Client: The target is a type II toxin-antitoxin system RelE/ParE family toxin from Methylocystaceae: MRQLVYSGAARRSRGELLEYLTIEMGAEALARPIVSRIEEQCSKLAEPPTILGRPCDDLSPGLRSFPFRGYATFMRYRETTLEIVNILHSRRGPDAIMSANEH

The starting antibody Fv, numbered sequentially along each chain, is: VH: QVQLVQSGAEVKKPGSSVKVSCKASGYTLTGSFASWVRQAPGQGLEYLGYINSDFDFLNYNDKFKGRVTITADKSTSTAYMELSSLRSEDTAVYYCAQPGDPGGGGFLEVWGQGTMVTVSS VL: DVVMTQSPLSLPVTLGQPASISCRSSQSRSDKKANLSFYWFQQRPGQSPRRLIYKASTRDSGVPDRFSGSGSGTDFTLKISRVEAEDVGVYYCMQKVGGQGTFGQGTKLEIK

Computed backbone of the complex, before any changes:
Amino acid sequence: MRQLVYSGAARRSRGELLEYLTIEMGAEALARPIVSRIEEQCSKLAEPPTILGRPCDDLSPGLRSFPFRGYATFMRYRETTLEIVNILHSRRGPDAIMSANEH
Amino acid sequence: QVQLVQSGAEVKKPGSSVKVSCKASGYTLTGSFASWVRQAPGQGLEYLGYINSDFDFLNYNDKFKGRVTITADKSTSTAYMELSSLRSEDTAVYYCAQPGDPGGGGFLEVWGQGTMVTVSS
Amino acid sequence: DVVMTQSPLSLPVTLGQPASISCRSSQSRSDKKANLSFYWFQQRPGQSPRRLIYKASTRDSGVPDRFSGSGSGTDFTLKISRVEAEDVGVYYCMQKVGGQGTFGQGTKLEIK
């Protein structure tokens, strides 16, 4: 089982998602469970010894994506870690993915 | 552009149920939020509740808890609202509303044309 | 239970004059969070409602800049700097608190 690590961009995207859902649902207490389900999915991606998701080497070497409930998780598998590179709504374009990753 | 098309007008007897559909077409954030609002003739707007079909969350206005059921079918981009045990006071236009833009505040952004439900004996 | 109280309920205005609609929420919250879940809607005669303002002060696309929203906490205001004939209709405030959404009673704007 790999250790799960969130990049700075992924942490920012997670915070933005929580704020968005809080506004749309009218309470943070309603939004937190949704964000937690996305985080739980990220943990599940780190559990098996295999590599999951679709290759995205055209965007960045070693990058993979995994869809979950209208969002895409962008990640890199390493020997002992899974790095969550970003979490974005599936309708965002590749340039937004690359910009968020740069810092 | 998101468009919301609702099912046609209905005439119902007291004690029956009605199910109104709301199909999203064009560019949509399928499975985000679908909300329902009603308006009795000559009266104001009244919020019924919403579904988030990505995560199967439901929230109902406490006034209607127990009589309203909101569902969605992501494969057809259609949301539904069912109101049971109809009374003459439930005569209203029923609106659906959904987000239109993935990056904005989407709550009640795009509205359907409304569905008149008339409850009469 | 959240109650949204609008004032006035009837607003006759001379064409070209300003208009102001107030909305008070019965629920007290911090200014930032209250503003994030506060909305204004317009309903022209015979039409579906249309969202004008979200986050208390952000205009939706296509809404003329003569419309402005302001306020925080429990007190919010919609202003029309110069009323035009197309502005006739009913205006509703709305707030979501704790997952519950409530509209105000509506303010009917008419040209004198």
């Amino acid at each position: 089982m790999r250790q799960l690590v969130y990049s700075g961009a992924a942490r920012r995207s997670r915070g933005e998602l929580l704020e968005y859902l809080t506004i749309e649902m009218g309470a943070e207490a309603l939004a937190r469970p949704i964000v937690s389900r996305i985080e739980e999915q990220c943990s599940k991606l780190a559990e098996p010894p295999t590599i999951l998701g679709r290759p995205c080497d055209d965007l960045s070497p070693g990058l993979r994506s995994f869809p979950f409930r209208g969002y895409a998780t962008f990640m890199r598998y390493r020997e002992t870690t899974l790095e969550i590179v970003n979490i974005l709504h599936s309708r965002r374009g590749p340039d937004a993915i690359m910009s968020a990753n740069e810092h | 552009q998101v468009q919301l098309v609702q099912s046609g007008a209905e005439v119902k007897k007291p004690g029956s149920s009605v199910k109104v559909s709301c199909k999203a077409s064009g560019y949509t954030l399928t499975g985000s939020f679908a909300s329902w609002v009603r308006q009795a003739p000559g009266q104001g707007l009244e919020y019924l509740g919403y579904i988030n079909s990505d995560f199967d969350f439901l929230n109902y206005n406490d006034k209607f808890k127990g009589r309203v059921t909101i569902t969605a079918d992501k494969s057809t981009s259609t949301a539904y609202m069912e109101l049971s045990s109809l009374r003459s006071e439930d005569t209203a236009v029923y609106y659906c509303a959904q987000p239109g833009d993935p990056g904005g505040g989407g709550f009640l952004e795009v509205w359907g044309q409304g569905t008149m439900v008339t409850v009469s004996s | 239970d959240v109650v949204m109280t609008q004032s006035p309920l009837s607003l006759p205005v001379t064409l070209g004059q300003p208009a102001s609609i107030s909305c008070r929420s019965s629920q007290s919250r911090s200014d930032k969070k209250a503003n994030l879940s506060f909305y204004w809607f317009q309903q022209r005669p015979g039409q579906s409602p249309r969202r004008l303002i979200y986050k208390a002060s952000t205009r939706d696309s296509g809404v003329p800049d003569r419309f402005s929203g302001s306020g925080s906490g429990t007190d919010f205001t919609l202003k029309i700097s110069r009323v035009e004939a197309e502005d006739v209709g009913v205006y509703y405030c709305m707030q979501k608190v704790g997952g519950q959404g409530t509209f105000g009673q509506g303010t009917k704007l008419e040209i004198k």

Consultant: All structures and binding outcomes here are computational estimates, and none has been measured.

Client: Does the first step, VL L36Y with VL G98L, improve binding to the target?

Consultant: No, it's predicted to be roughly neutral, so the start remains the running best. The tyrosine rests against target I23 as the leucine does. VL 98 keeps its hydrogen bond to target G26, which joins two backbones and needs no particular side chain. VH T28 loses its bond to target R91.

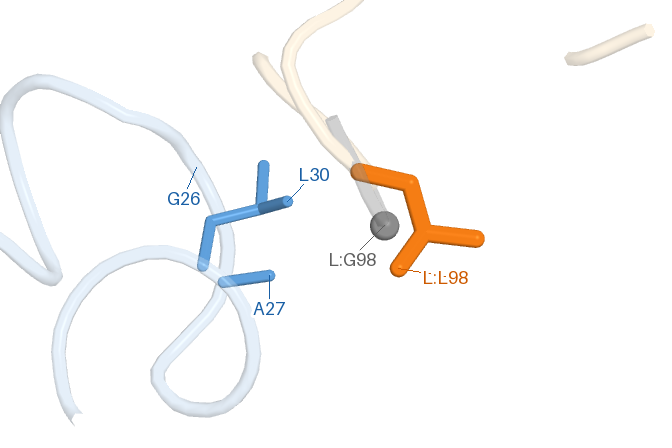
VL G98L near target G26, A27 and L30, with the old side chain gray, the new one orange and target residues blue. Throughout, dashed lines are the polar contacts of just the one model drawn; some don't hold up in repeat predictions, and the text doesn't count them.

Client: Would VH T28Y with VL L36N disrupt binding?

Consultant: Yes, predicted binding is disrupted. Beforehand, the VH T28 backbone bonds to target R91 and VL L36 lies against target I23. The variant cannot be placed reliably, so its contacts are unknown. Polar asparagine may suit isoleucine poorly, but either mutation could be responsible.

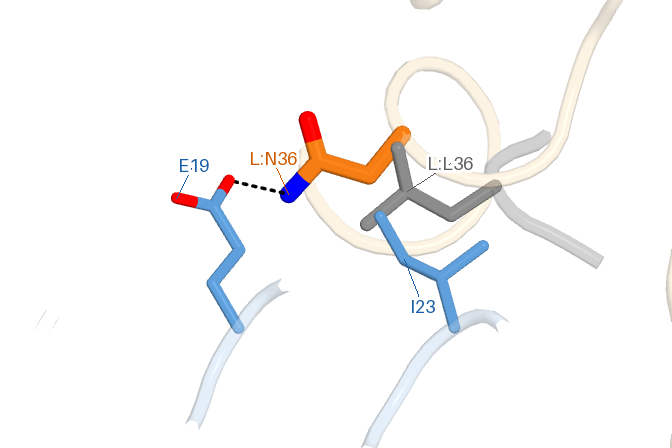
VL L36N beside target E19 and I23.

Client: Does VH D54F with VH G106D make this binder stickier?

Consultant: No, far less sticky in the prediction, with no dependable pose. The original residues use their backbones to bond to target R69 and E24, respectively. Removing an acid near arginine and adding one near glutamate could both be unfavorable.

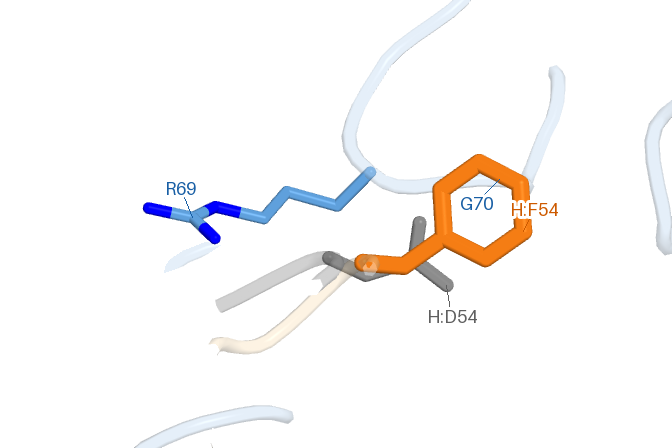
VH D54F with target R69 and G70.

Client: Compare the variant carrying VH F33L and VH G106E with the running best: which binds more tightly?

Consultant: The running best is predicted to. Its VH F33 ring contacts target L21, E24 and M25. Leucine may cover that helical patch less fully, and the new glutamate may repel target E24, but the variant's placement is too uncertain to tell.

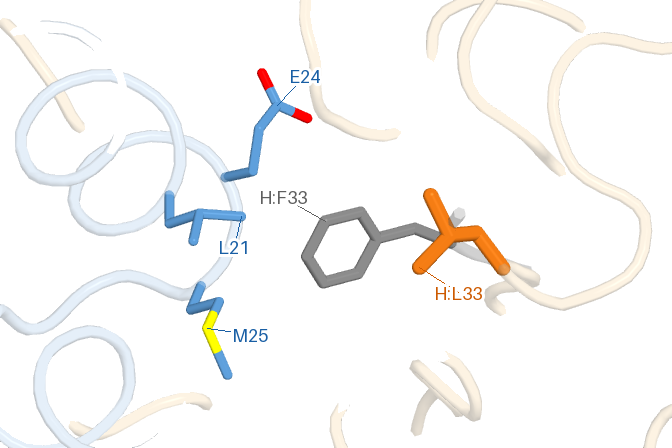
VH F33L, overlaid on the earlier design's pose, with target L21, E24 and M25.

Client: Can you tell me whether VL G98N damages the interface?

Consultant: It is predicted to benefit binding, and becomes the running best. The backbone bond to target G26 persists, so the local contact doesn't explain the gain. Elsewhere, VL K33 meets target E19 and VL D31 bonds to the backbone of target E28, despite their like charges, while VH G106 loses its bond to target E24. The loops may be settling differently.

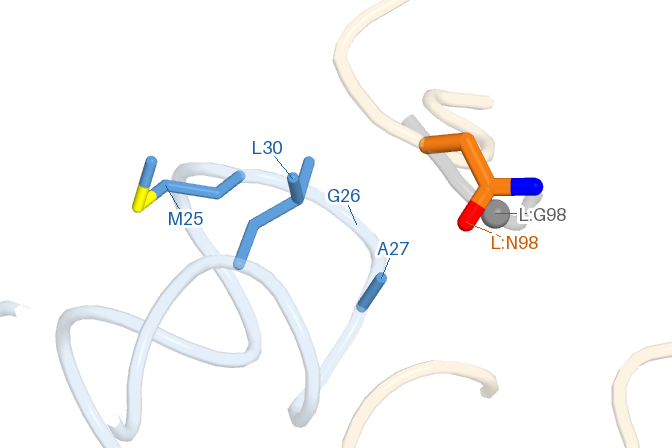
VL G98N alongside target M25, G26, A27 and L30.

Client: With that carried forward, does VL D31K improve binding?

Consultant: No, it makes predicted binding worse. Lysine removes the like-charge pairing with target E28, but loses the backbone bond and finds no lasting partner. Contacts from VL K33 to target E19 and VL S37 to target I23 also go. Those losses apparently outweigh any relief from repulsion.

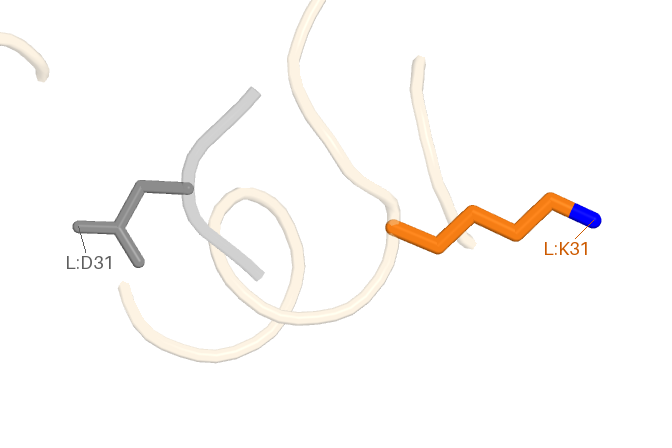
VL D31K, with the old binder overlaid on the new pose and no target residue near enough to draw.

Client: Would VH L29F with VH P99H disrupt binding?

Consultant: Yes, computed binding weakens. The histidine touches and hydrogen-bonds to target E24, where proline has no regular contact. However, VH 29 and VH P102 both leave target R91, and VL K96 leaves target M25. A new hydrogen bond does not guarantee a better interface.

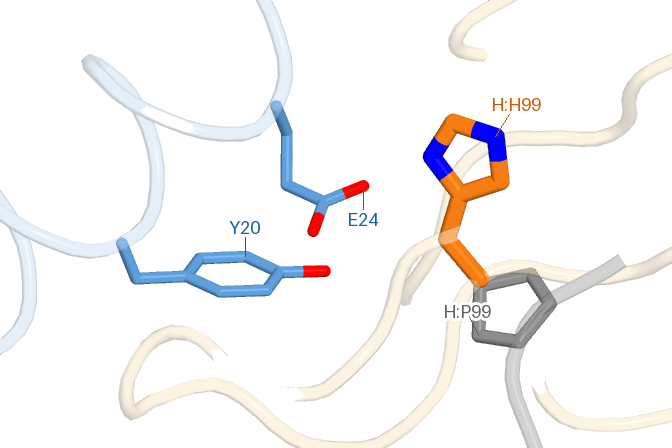
VH P99H next to target Y20 and E24.

Client: Does VH L29F alone make the binder stickier?

Consultant: No, it's modelled as about equally sticky, and isn't kept. Phenylalanine again gives up leucine's contact with target R91, at little apparent cost. That suggests the previous setback comes from VH P99H or from the combination.

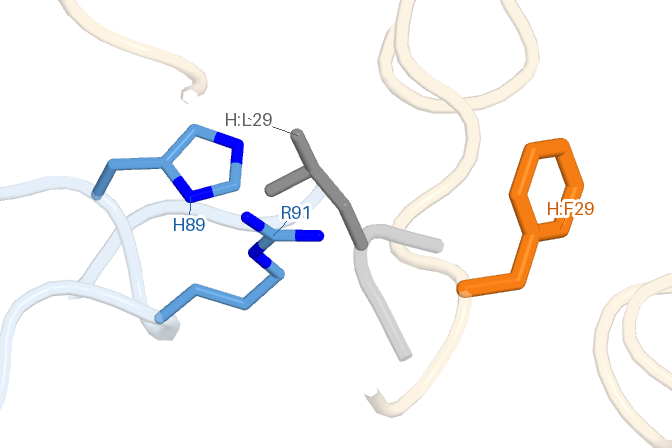
VH L29F with target H89 and R91.

Client: Which binds more tightly, the running best or a variant with VH P99H and VH F107G?

Consultant: The variant, by a large predicted margin, so both mutations carry forward. VH H99 adds its hydrogen bond to target E24, while VH 107 keeps its backbone bond to the same residue. The binder shifts: VH G100 bonds to target Y20, VH Y50 bonds to the target M25 backbone, and VH D101 meets target H89, though VH F55 leaves target R37 and I38. Removing the bulky ring may let the loop accommodate histidine, but VH F107G never appears alone, so the credit belongs to the pair.

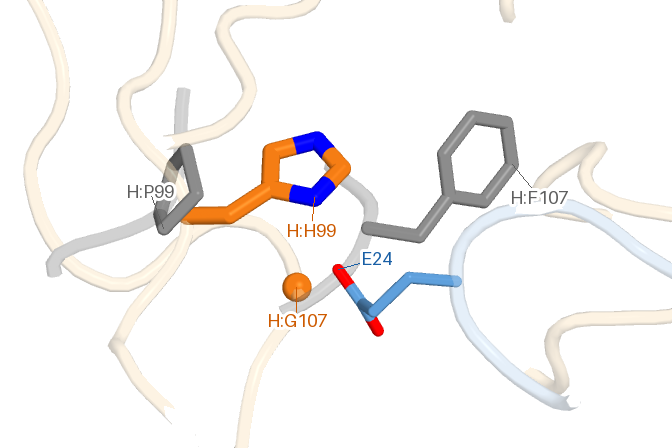
VH P99H and VH F107G with target E24.

Client: Can you tell me whether VH G106Y damages this interface?

Consultant: Yes, binding is expected to suffer greatly. Glycine only grazes target Y20 and E24. Tyrosine reaches target I23, but VH G100 loses its bond to target Y20, and VH D101 loses both its contact with target H89 and its salt bridge to target R91. Since the variants with aspartate or glutamate here also fare worse, the loop probably needs glycine's small size or flexibility.

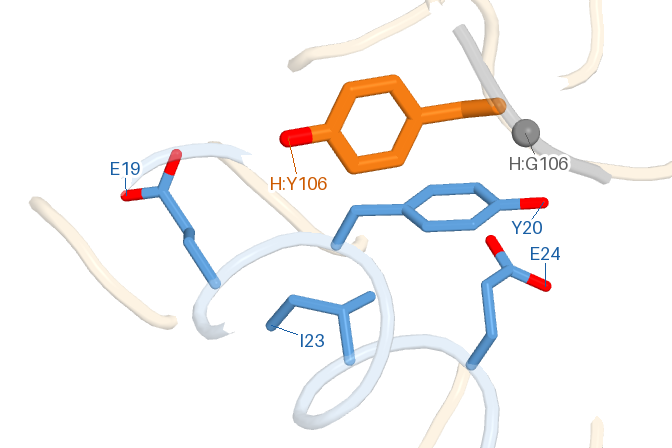
VH G106Y among target E19, Y20, I23 and E24.

Client: Does VH P102F with VL K96R improve binding?

Consultant: No, the prediction is roughly neutral, and the running best stays. Phenylalanine keeps proline's contacts with target Y20, Y71 and H89 and extends to target S13, E16, L17 and L88. Arginine preserves lysine's salt bridge and hydrogen bond to target E24. Meanwhile, the links from VH D101 to target R91 and VH G103 to target R92 disappear, perhaps cancelling the broader packing.

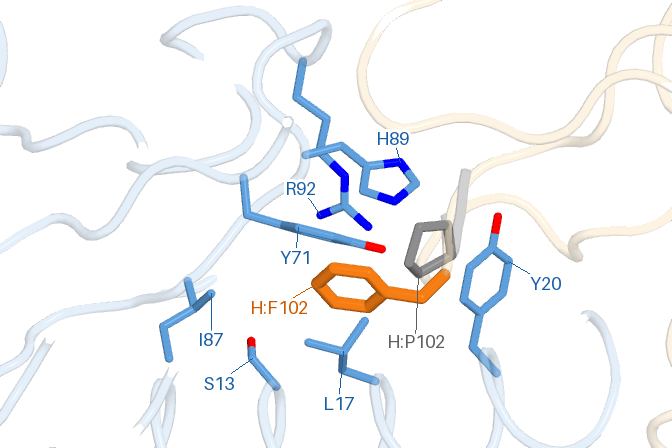
VH P102F with target residues including L17, Y20, Y71 and H89.

Client: Would VH G104Q with VL K96Y disrupt binding?

Consultant: Yes, severely, according to the prediction. Tyrosine leans on target I23 but gives up lysine's salt bridge to target E24 and its bond to that residue's backbone. VH G104 only brushes target R92, and glutamine holds no contact. The lost charge is a plausible cause, though VH G103 also lets go of target R92, and VH E109 of target R91.

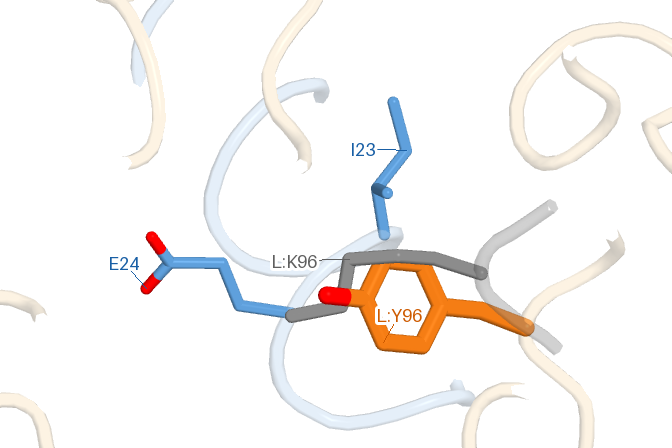
VL K96Y beside target I23 and E24.

Client: Does VH Q98R with VH G100A make the binder stickier?

Consultant: No, it's computed to be less sticky. Arginine loses glutamine's faint contact with target R91, and alanine loses glycine's backbone bond to target Y20. The VH D101 salt bridges to target R91 and R92 break too. An added methyl may distort the loop, or positive charge may be unwelcome near those arginines.

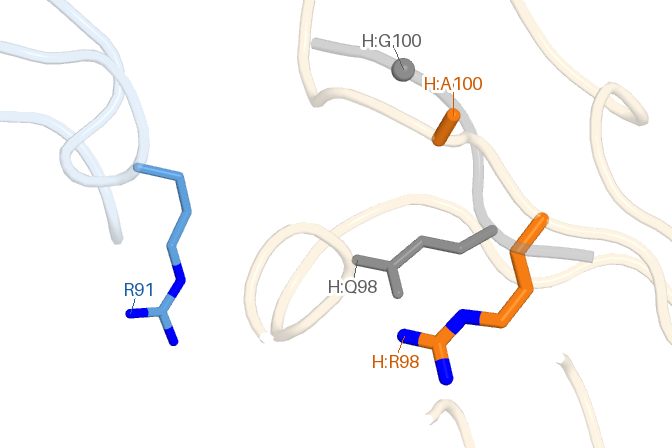
VH G100A and VH Q98R with target R91.

Client: Compare VH D54H plus VL K96R with the running best: which binds more tightly?

Consultant: The running best, by a wide predicted margin. Histidine retains the contacts with target R69 and adds target G70. Arginine still bonds to the target E24 backbone and touches target M25, but the salt bridge is gone. The binder moves, breaking bonds to target Y20, M25 and H89. VL K96R also appears in a neutral step, which casts suspicion on VH D54H without isolating it.

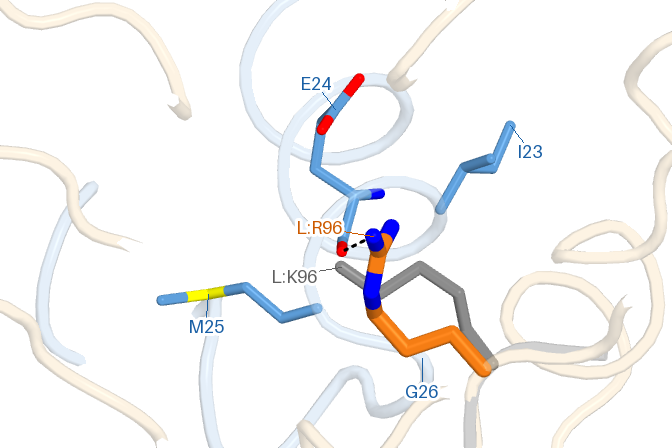
VL K96R with target I23, E24, M25 and G26, the old binder overlaid on the new pose.

Client: Can you tell me whether VH N52L with VH N59W damages the interface?

Consultant: The pair is predicted to benefit binding, and is kept. Leucine just reaches target I34, where asparagine has no stable contact, while tryptophan loses its predecessor's light touch on target M25. VH F55 regains target R37 but leaves target Y71, VH Y50 switches its bond to the target E24 backbone, and VH D101 loses its bridge to target R91. These exchanges don't clearly explain the gain.

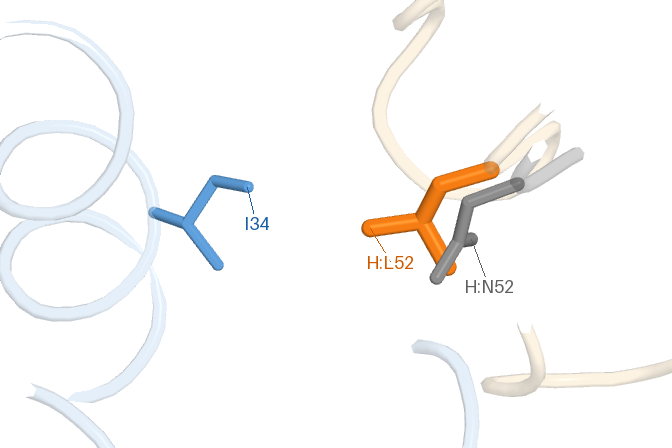
VH N52L near target I34.

Client: Which design ranks highest overall?

Consultant: The one carrying VH N52L, N59W, P99H and F107G with VL G98N. Its predicted binding is far better than the start's, and its interface is confidently modelled: VH: QVQLVQSGAEVKKPGSSVKVSCKASGYTLTGSFASWVRQAPGQGLEYLGYILSDFDFLWYNDKFKGRVTITADKSTSTAYMELSSLRSEDTAVYYCAQHGDPGGGGGLEVWGQGTMVTVSS VL: DVVMTQSPLSLPVTLGQPASISCRSSQSRSDKKANLSFYWFQQRPGQSPRRLIYKASTRDSGVPDRFSGSGSGTDFTLKISRVEAEDVGVYYCMQKVNGQGTFGQGTKLEIK

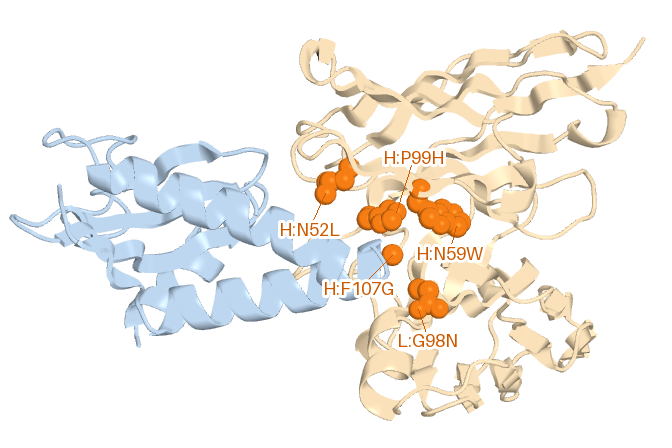
The whole final complex, with the target pale blue, the binder pale orange and side chains that differ from the start as orange spheres.

Client: What does this target want from a binder?

Consultant: The predictions favor surrounding target E24 with polar partners: a positive side chain at VL 96, tyrosine at VH 50, and histidine at VH 99 paired with glycine at VH 107. Hydrophobic residues cover the helices, with VH F33 on target Y20, L21 and M25, VH F55 on target I34 and I38, VH F57 on target M25 and L30, and VL L36 on target I23. Acidic VH D54, D101 and E109 sit by target R69, R92 and R91, respectively. Asparagine at VL 98 and the VH L52 and W59 pair are also favored, for less obvious reasons.

The predictions argue against replacing VH G106 or reversing the charge at VL D31. On the weaker evidence of paired mutations, they also discourage replacing VH D54 or G100, removing the charge at VL 96, or introducing VH H99 while VH F107 remains. Extra bulk appears to bring no benefit when it costs the loops their hydrogen bonds and salt bridges.